# A Nanobody Against a Pseudomonas DUF4440 Domain: Loop Mutations and Their Predicted Effects

Target, DUF4440 domain-containing protein from Pseudomonas: MDHLTQAMLHKDIAQLQALTADNLTYGHSSGKIQNKQEFIADIETGRSGFKTLEMQKQTIIMNGDTALVRNHFSAQAVNSGVEVPTEIENFQVWQKQKGKWLLIGRQAYKF

Starting design, a nanobody numbered sequentially along its chain: QVQLQESGGGLVQPGGSLRLSCAASGTTFSGDAIGWYRQAPGKERELVASIFLGTMKFYAESVEGRFTISRDNVKNTLYLQMNSLKPEDTAMYYCRDWDTDSWGQGTQVTVSS

All structures and binding outcomes described here were computed; nothing was measured.

## The three binding loops

The first mutant carried D32A in CDR1, F58V in CDR2 and D99N in CDR3. It was predicted to bind worse than the starting design, which stayed on as the template. In the template, Asp32 hardly met the target's Trp101, while Phe58 lay against the target's Thr59 and Ile60. Asp99 hydrogen-bonded to the target's Trp101 and, through its own backbone, to Lys96. The mutant's placement was too uncertain for its contacts to be read. One possible reason is that valine offers less nonpolar surface than phenylalanine, but the three mutations cannot be told apart.

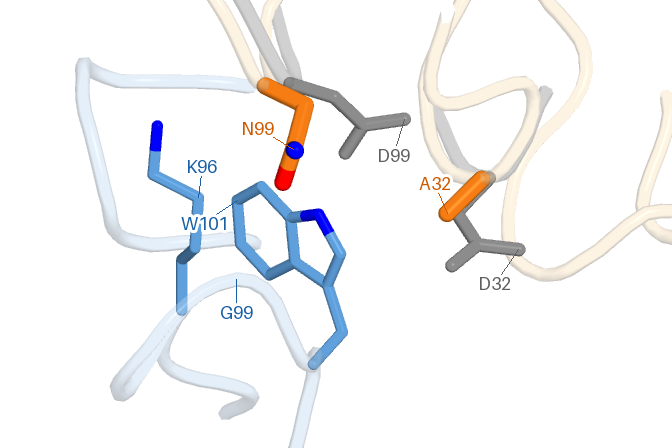
Binder mutations D99N and D32A near Lys96, Gly99 and Trp101 of the target, with old side chains in gray, new ones in orange and target residues in blue. Only one of the repeated predictions is pictured each time, with dashes for its possible hydrogen bonds; only those that persist from model to model count as bonds in the text.

Next came F52S, L53R and F58G, all in CDR2. The model gave this mutant a large predicted loss, and the template was kept. Phe52 had been at the centre of the interface, touching the target's Ile60, Met62, Ala67, Val69, Trp94 and Trp101. Its neighbour Leu53 rested on the two tryptophans, and Phe58 on Thr59 and Ile60. No reliable arrangement emerged for the replacements. Serine is small and polar and glycine has no side chain, so the loss of nonpolar surface probably contributed, though each mutation's share is unknown.

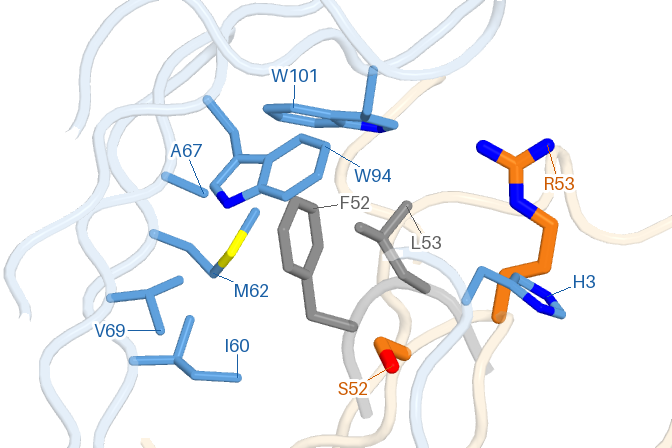
F52S and L53R, laid onto the template's pose, beside the target's His3, Ile60, Met62, Ala67, Val69, Trp94 and Trp101.

The following mutant combined D32W in CDR1 with L53N and M56W in CDR2. It strongly outperformed the template in silico, so all three mutations were carried forward. Trp32 reached the target's His3, Leu19 and Trp101, where Asp32 had made little contact. Asn53 gave up Leu53's packing on the target's tryptophans, but its side chain hydrogen-bonded to Asp2 and to the backbone of His3. Met56 had touched Asp2, Gln58 and Val69; Trp56 kept those contacts, added Met55, Gln92 and Trp94, and hydrogen-bonded to Asp2. Elsewhere, the binder's Asp101 formed a salt bridge with Lys96, despite lying near the like-charged Asp65, and Thr55 lost its contact with Met1. The broad aromatic surface of the new tryptophans may have helped, but the gain belongs to the set.

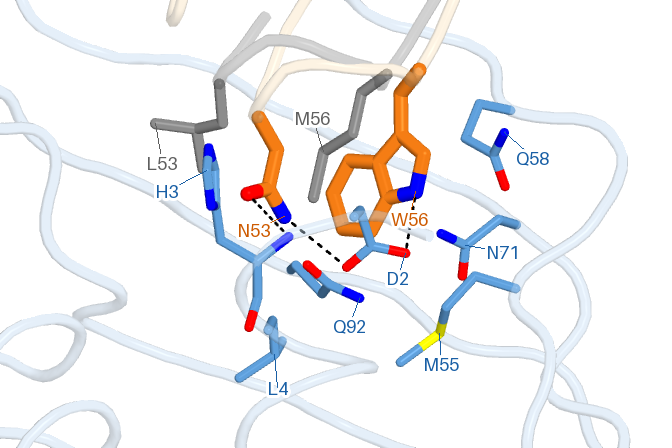
M56W and L53N beside the target's Asp2, His3, Leu4, Met55, Gln58, Asn71 and Gln92.

A33Y in CDR1 was then joined by W98I and D99N in CDR3. This mutant was far less likely to bind, by the model, and none of its mutations was kept. In the template, Ala33 touched the target's Trp101. Trp98 packed against Met62 and made a backbone hydrogen bond to Lys96, while Asp99 hydrogen-bonded to the target's Trp101. The model found no dependable placement for the mutant. Tyrosine is much bulkier than alanine, and isoleucine smaller than tryptophan, so a poorer fit is a plausible inference, but the mutations were not separated.

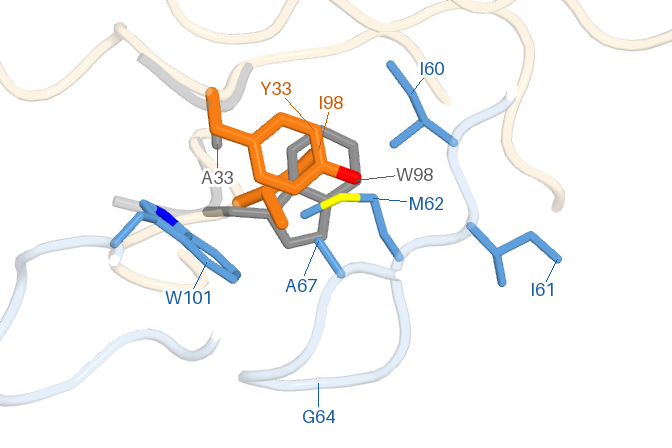
W98I and A33Y, laid onto the template's pose, near the target's Ile60, Ile61, Met62, Gly64, Ala67 and Trp101.

## CDR2 and its neighbour in CDR1

S50G, at the start of CDR2, was tested alone. It brought a large predicted gain and became part of the template. Ser50 had only grazed the target's Ile60, and Gly50 made no lasting contact of its own. The changes appeared next to it: Trp56 now also packed on Ile60, and Phe58 exchanged Thr59 for Met62. Removing a small polar side chain may have given these larger neighbours room to settle, although the modest change in contacts does not fully explain so large an effect.

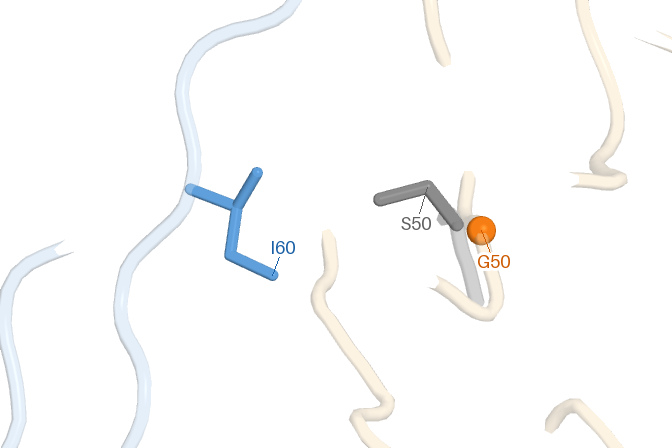
S50G beside the target's Ile60.

The next mutant paired W32K with W56M. It was predicted to bind far worse, leaving the template as it was. Trp32 had packed on the target's His3, Trp94 and Trp101, but Lys32 held no steady contact. Met56 still touched Asp2, Gln58 and Ile60, yet lost the hydrogen bond to Asp2 and the packing on Met55, Val69, Gln92 and Trp94. Nearby, Phe52 came away from Val69, and Asn53 lost its interactions with Asp2. A charged, flexible lysine is probably a poor substitute for an aromatic ring against tryptophans, but the loss cannot be divided between the two positions.

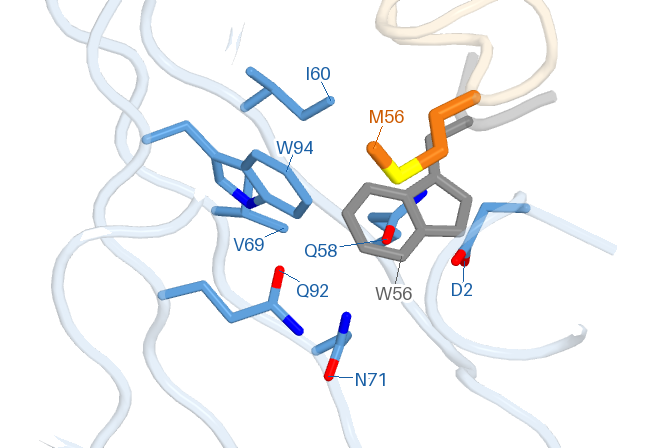
W56M beside the target's Asp2, Gln58, Ile60, Val69, Asn71, Gln92 and Trp94.

F52L was a single mutation in the middle of CDR2. It was predicted to weaken binding greatly, and Phe52 was retained. Leu52 still met the target's Ile60 and Trp101 but no longer reached Met62, Ala67, Val69 or Trp94. Asn53 also lost its side-chain hydrogen bond to the backbone of His3. Leucine is nonpolar too, so the likely shortfall is in size and aromatic surface.

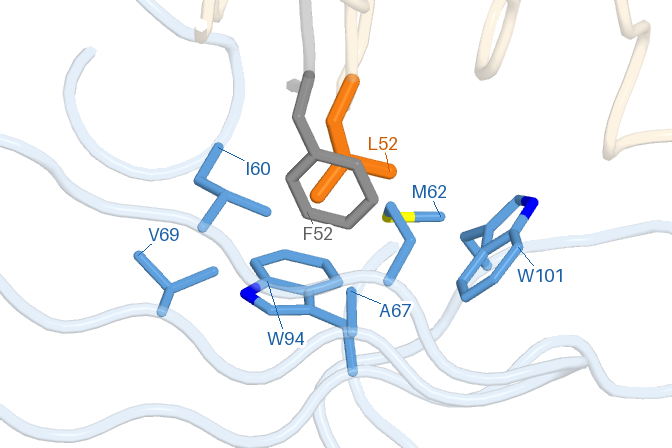
F52L beside the target's Ile60, Met62, Ala67, Val69, Trp94 and Trp101.

N53L, W56M and F58L were then introduced together. The mutant badly underperformed in silico, and the template did not change. Leu53 packed on the target's Trp94, but Asn53's hydrogen bonds to Asp2 and to the backbone of His3 were gone. Met56 kept only its packing on Asp2 and Gln58, and Leu58 held Ile60 but not Met62. Trp32, though unmutated, lost contact with both target tryptophans. Leucine cannot hydrogen-bond through its side chain, which may account for part of the loss at position 53; the rest cannot be assigned.

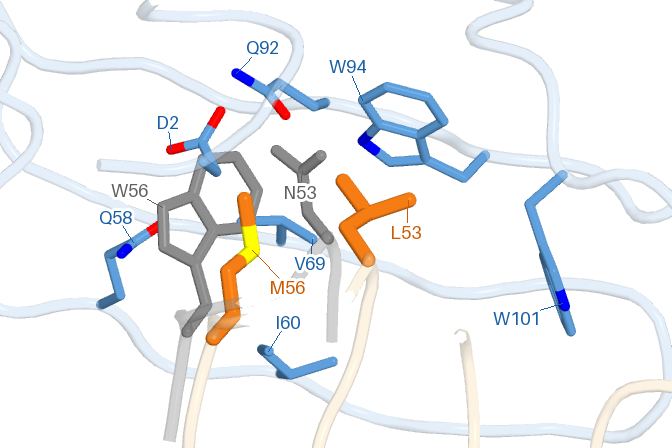
W56M and N53L beside the target's Asp2, Gln58, Ile60, Val69, Gln92, Trp94 and Trp101.

F52Y tested a different aromatic side chain at position 52. By the model, this mutant was much less likely to bind, and it was not adopted. Phenylalanine and tyrosine differ only by a hydroxyl group, but the computed pose was too unsure to show which contacts remained. Phe52's surroundings were mostly nonpolar, so the added polar group was probably unwelcome there.

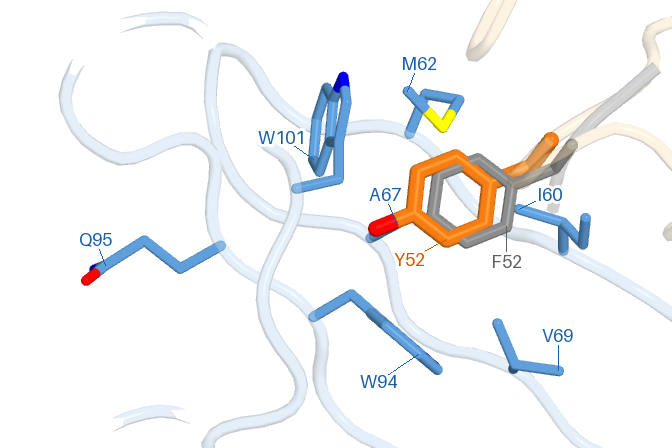
F52Y beside the target's Ile60, Met62, Ala67, Val69, Trp94, Gln95 and Trp101.

F52D was combined with F58L, again within CDR2. A large predicted loss followed, and both phenylalanines stayed in the template. Phe52 had its broad nonpolar contacts to lose, and Phe58 its packing on the target's Ile60 and Met62. The mutant's own contacts could not be trusted. Placing a negative charge against a nonpolar surface is the likelier problem, though F58L may have added to it.

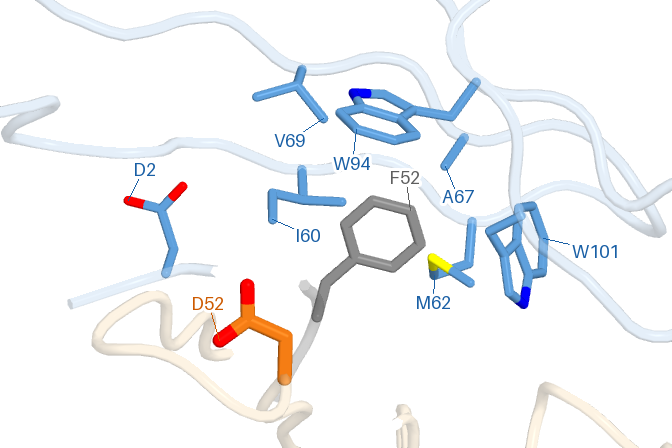
F52D, laid onto the template's pose, beside the target's Asp2, Ile60, Met62, Ala67, Val69, Trp94 and Trp101.

## The contacts with the target's N-terminal segment

The next pair was W32F in CDR1 and T55N in CDR2. It was predicted to bind better than the template, a plain gain, and both mutations were carried forward. Phe32 kept Trp32's contacts with the target's His3, Trp94 and Trp101 and added Leu19. Asn55 preserved Thr55's packing on Asp2 and its side-chain hydrogen bond to that residue's backbone, and also touched Met1. Between them, Asn53 formed a backbone-to-backbone hydrogen bond with His3 and packed on Trp94, while losing its packing on Asp2 and its side-chain bond to the backbone of His3. Phenylalanine is smaller than tryptophan but still aromatic, which may have allowed a closer fit; the pair was not split.

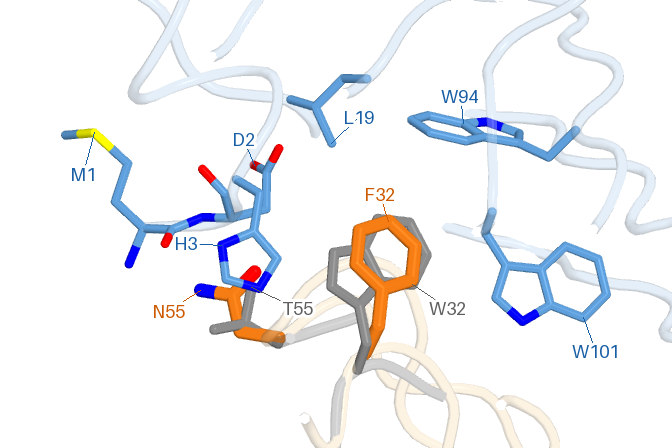
W32F and T55N beside the target's Met1, Asp2, His3, Leu19, Trp94 and Trp101.

F32I, N53D and N55H changed the same region together. Predicted binding weakened greatly, so Phe32, Asn53 and Asn55 remained. Ile32 touched only the target's Trp101. Asp53 made hydrogen bonds to His3 but sat close to the like-charged Asp2, and it lost the packing on Trp94 and the bond to the backbone of Leu4. His55 packed on Met1, Asp2 and His3 and bonded to the backbone of Met1 instead of Asp2. Farther away, Phe52 lost Val69, Trp56 lost Met55 and Gln92, and Asp99 gained a backbone hydrogen bond to Lys96. Repulsion between the two aspartates may have contributed, within a loss shared by three mutations.

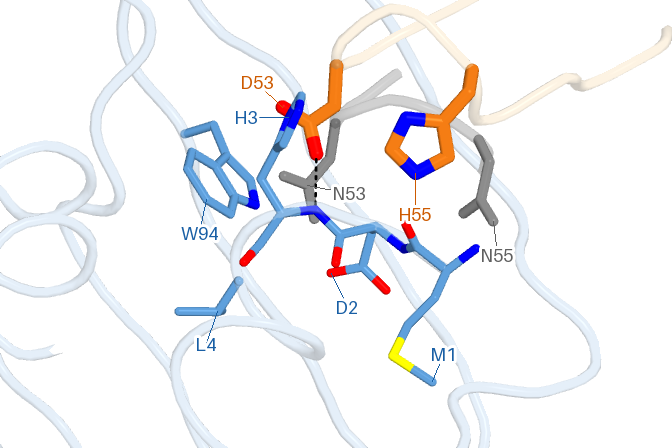
N53D and N55H beside the target's Met1, Asp2, His3, Leu4 and Trp94.

N53R was examined alone. The mutant was predicted to bind far worse, and Asn53 was kept. Asn53 had hydrogen-bonded to the target's Asp2 and to the backbone of Leu4, shared a backbone-to-backbone bond with His3, and packed on Trp94. No clear placement was obtained for Arg53. Its positive charge might have been expected to suit Asp2, so charge does not explain the result; the greater length of arginine may have been harder to accommodate.

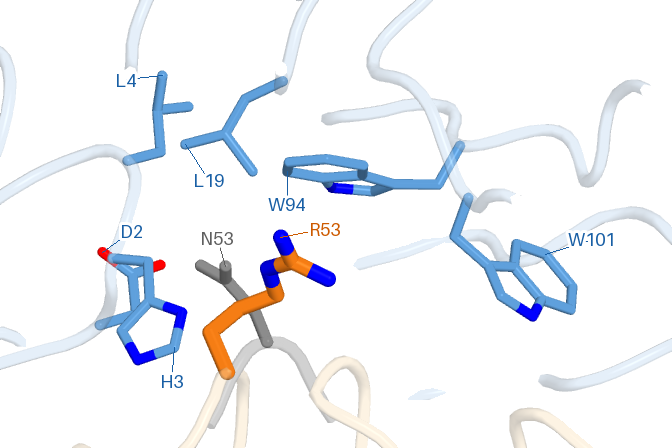
N53R beside the target's Asp2, His3, Leu4, Leu19, Trp94 and Trp101.

## The nonpolar strand surface and CDR3

F52I returned to the centre of CDR2 as a single mutation. It gave a plain predicted loss, and the template was unchanged. Ile52 retained the target's Ile60 and Met62 but lost Ala67, Val69, Trp94 and Trp101, while Asn55 came away from Met1. As with leucine, the side chain was nonpolar but smaller than phenylalanine and not aromatic, which probably left the surface less well covered.

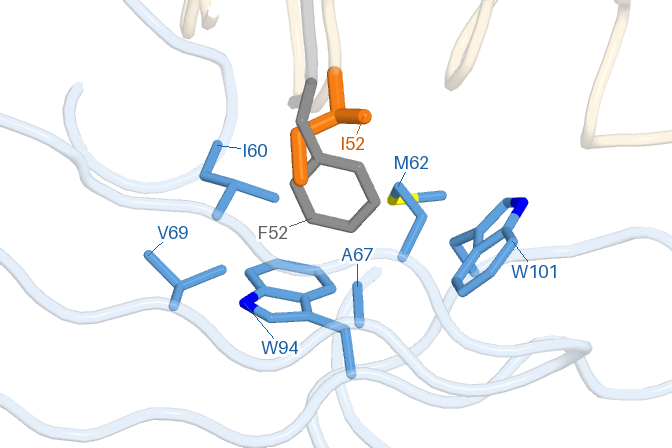
F52I beside the target's Ile60, Met62, Ala67, Val69, Trp94 and Trp101.

F52E and N53R in CDR2 were combined with D101Q in CDR3. The model predicted much weaker binding, and the template was kept. The mutations replaced Phe52's nonpolar packing, Asn53's hydrogen bonds and the salt bridge from the binder's Asp101 to Lys96. The new interface could not be resolved with any confidence. Glutamate brings charge to a nonpolar surface, and neutral glutamine cannot form a salt bridge; either could have contributed.

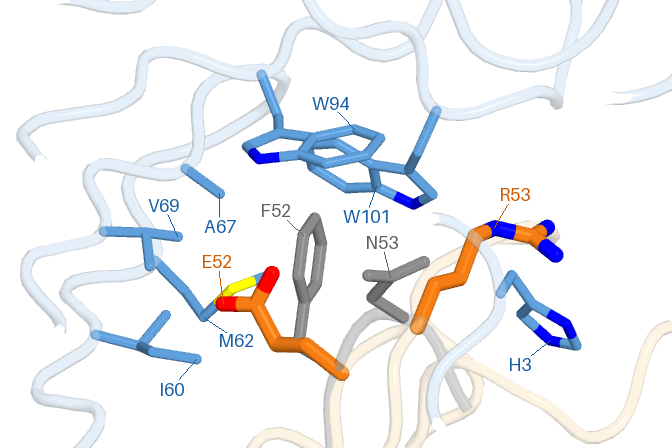
F52E and N53R, laid onto the template's pose, beside the target's His3, Ile60, Met62, Ala67, Val69, Trp94 and Trp101.

D99E lengthened an acidic side chain in CDR3. Predicted binding was about the same, and the template, with Asp99, was retained. Glu99 lost the hydrogen bond to the target's Trp101 but made a backbone hydrogen bond to Lys96. Trp98 gained a backbone hydrogen bond to the target's Trp101, while Ala33 lost its packing there. These exchanges may have roughly cancelled out, with the negative charge preserved.

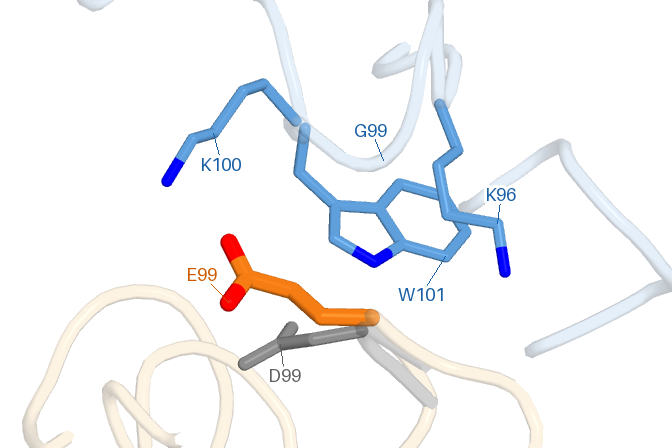
D99E beside the target's Lys96, Gly99, Lys100 and Trp101.

The best design overall was therefore the mutant that introduced W32F and T55N. Relative to the start it carried D32F, S50G, L53N, T55N and M56W, and it was predicted to bind far better.

Final design: QVQLQESGGGLVQPGGSLRLSCAASGTTFSGFAIGWYRQAPGKERELVAGIFNGNWKFYAESVEGRFTISRDNVKNTLYLQMNSLKPEDTAMYYCRDWDTDSWGQGTQVTVSS

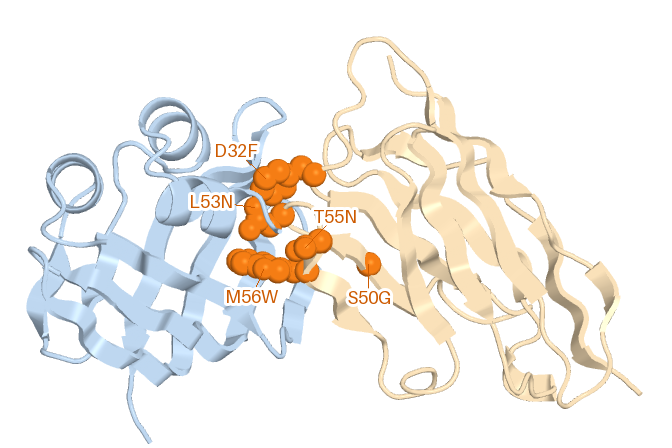
The whole final complex, with the target in pale blue, the binder in pale orange and the side chains that differ from the start as orange spheres.

## What this target wants from a binder

The predictions favor a large, entirely nonpolar aromatic residue at position 52, facing the target's Ile60, Met62, Ala67, Val69, Trp94 and Trp101. This is the best-supported lesson: leucine, isoleucine and tyrosine each lost when tested alone, and serine, aspartate and glutamate appeared only in losing combinations.

Around that centre, position 53 favors asparagine, a compact polar residue that can bond to the target's N-terminal segment. Arginine lost alone; leucine and aspartate lost in company. Glycine at position 50 was a clear predicted improvement over serine by itself.

Other preferences are less certain because the mutations came in groups. Position 32 appears to want an aromatic ring, position 56 tryptophan, and position 58 phenylalanine. Asparagine at position 55 arrived with a gain, but shared it with W32F.

In CDR3, keeping Trp98 and the acidic Asp101 is a cautious choice, since their replacements were tested only in losing groups. At position 99, aspartate and glutamate looked equivalent, while asparagine appeared only in losing groups. Ala33 is also best left small until a larger residue has been tested alone.

Above all, the predictions advise against placing polar or charged side chains on the nonpolar strand surface, and against bulky or negatively charged ones at position 53, close to the target's Asp2.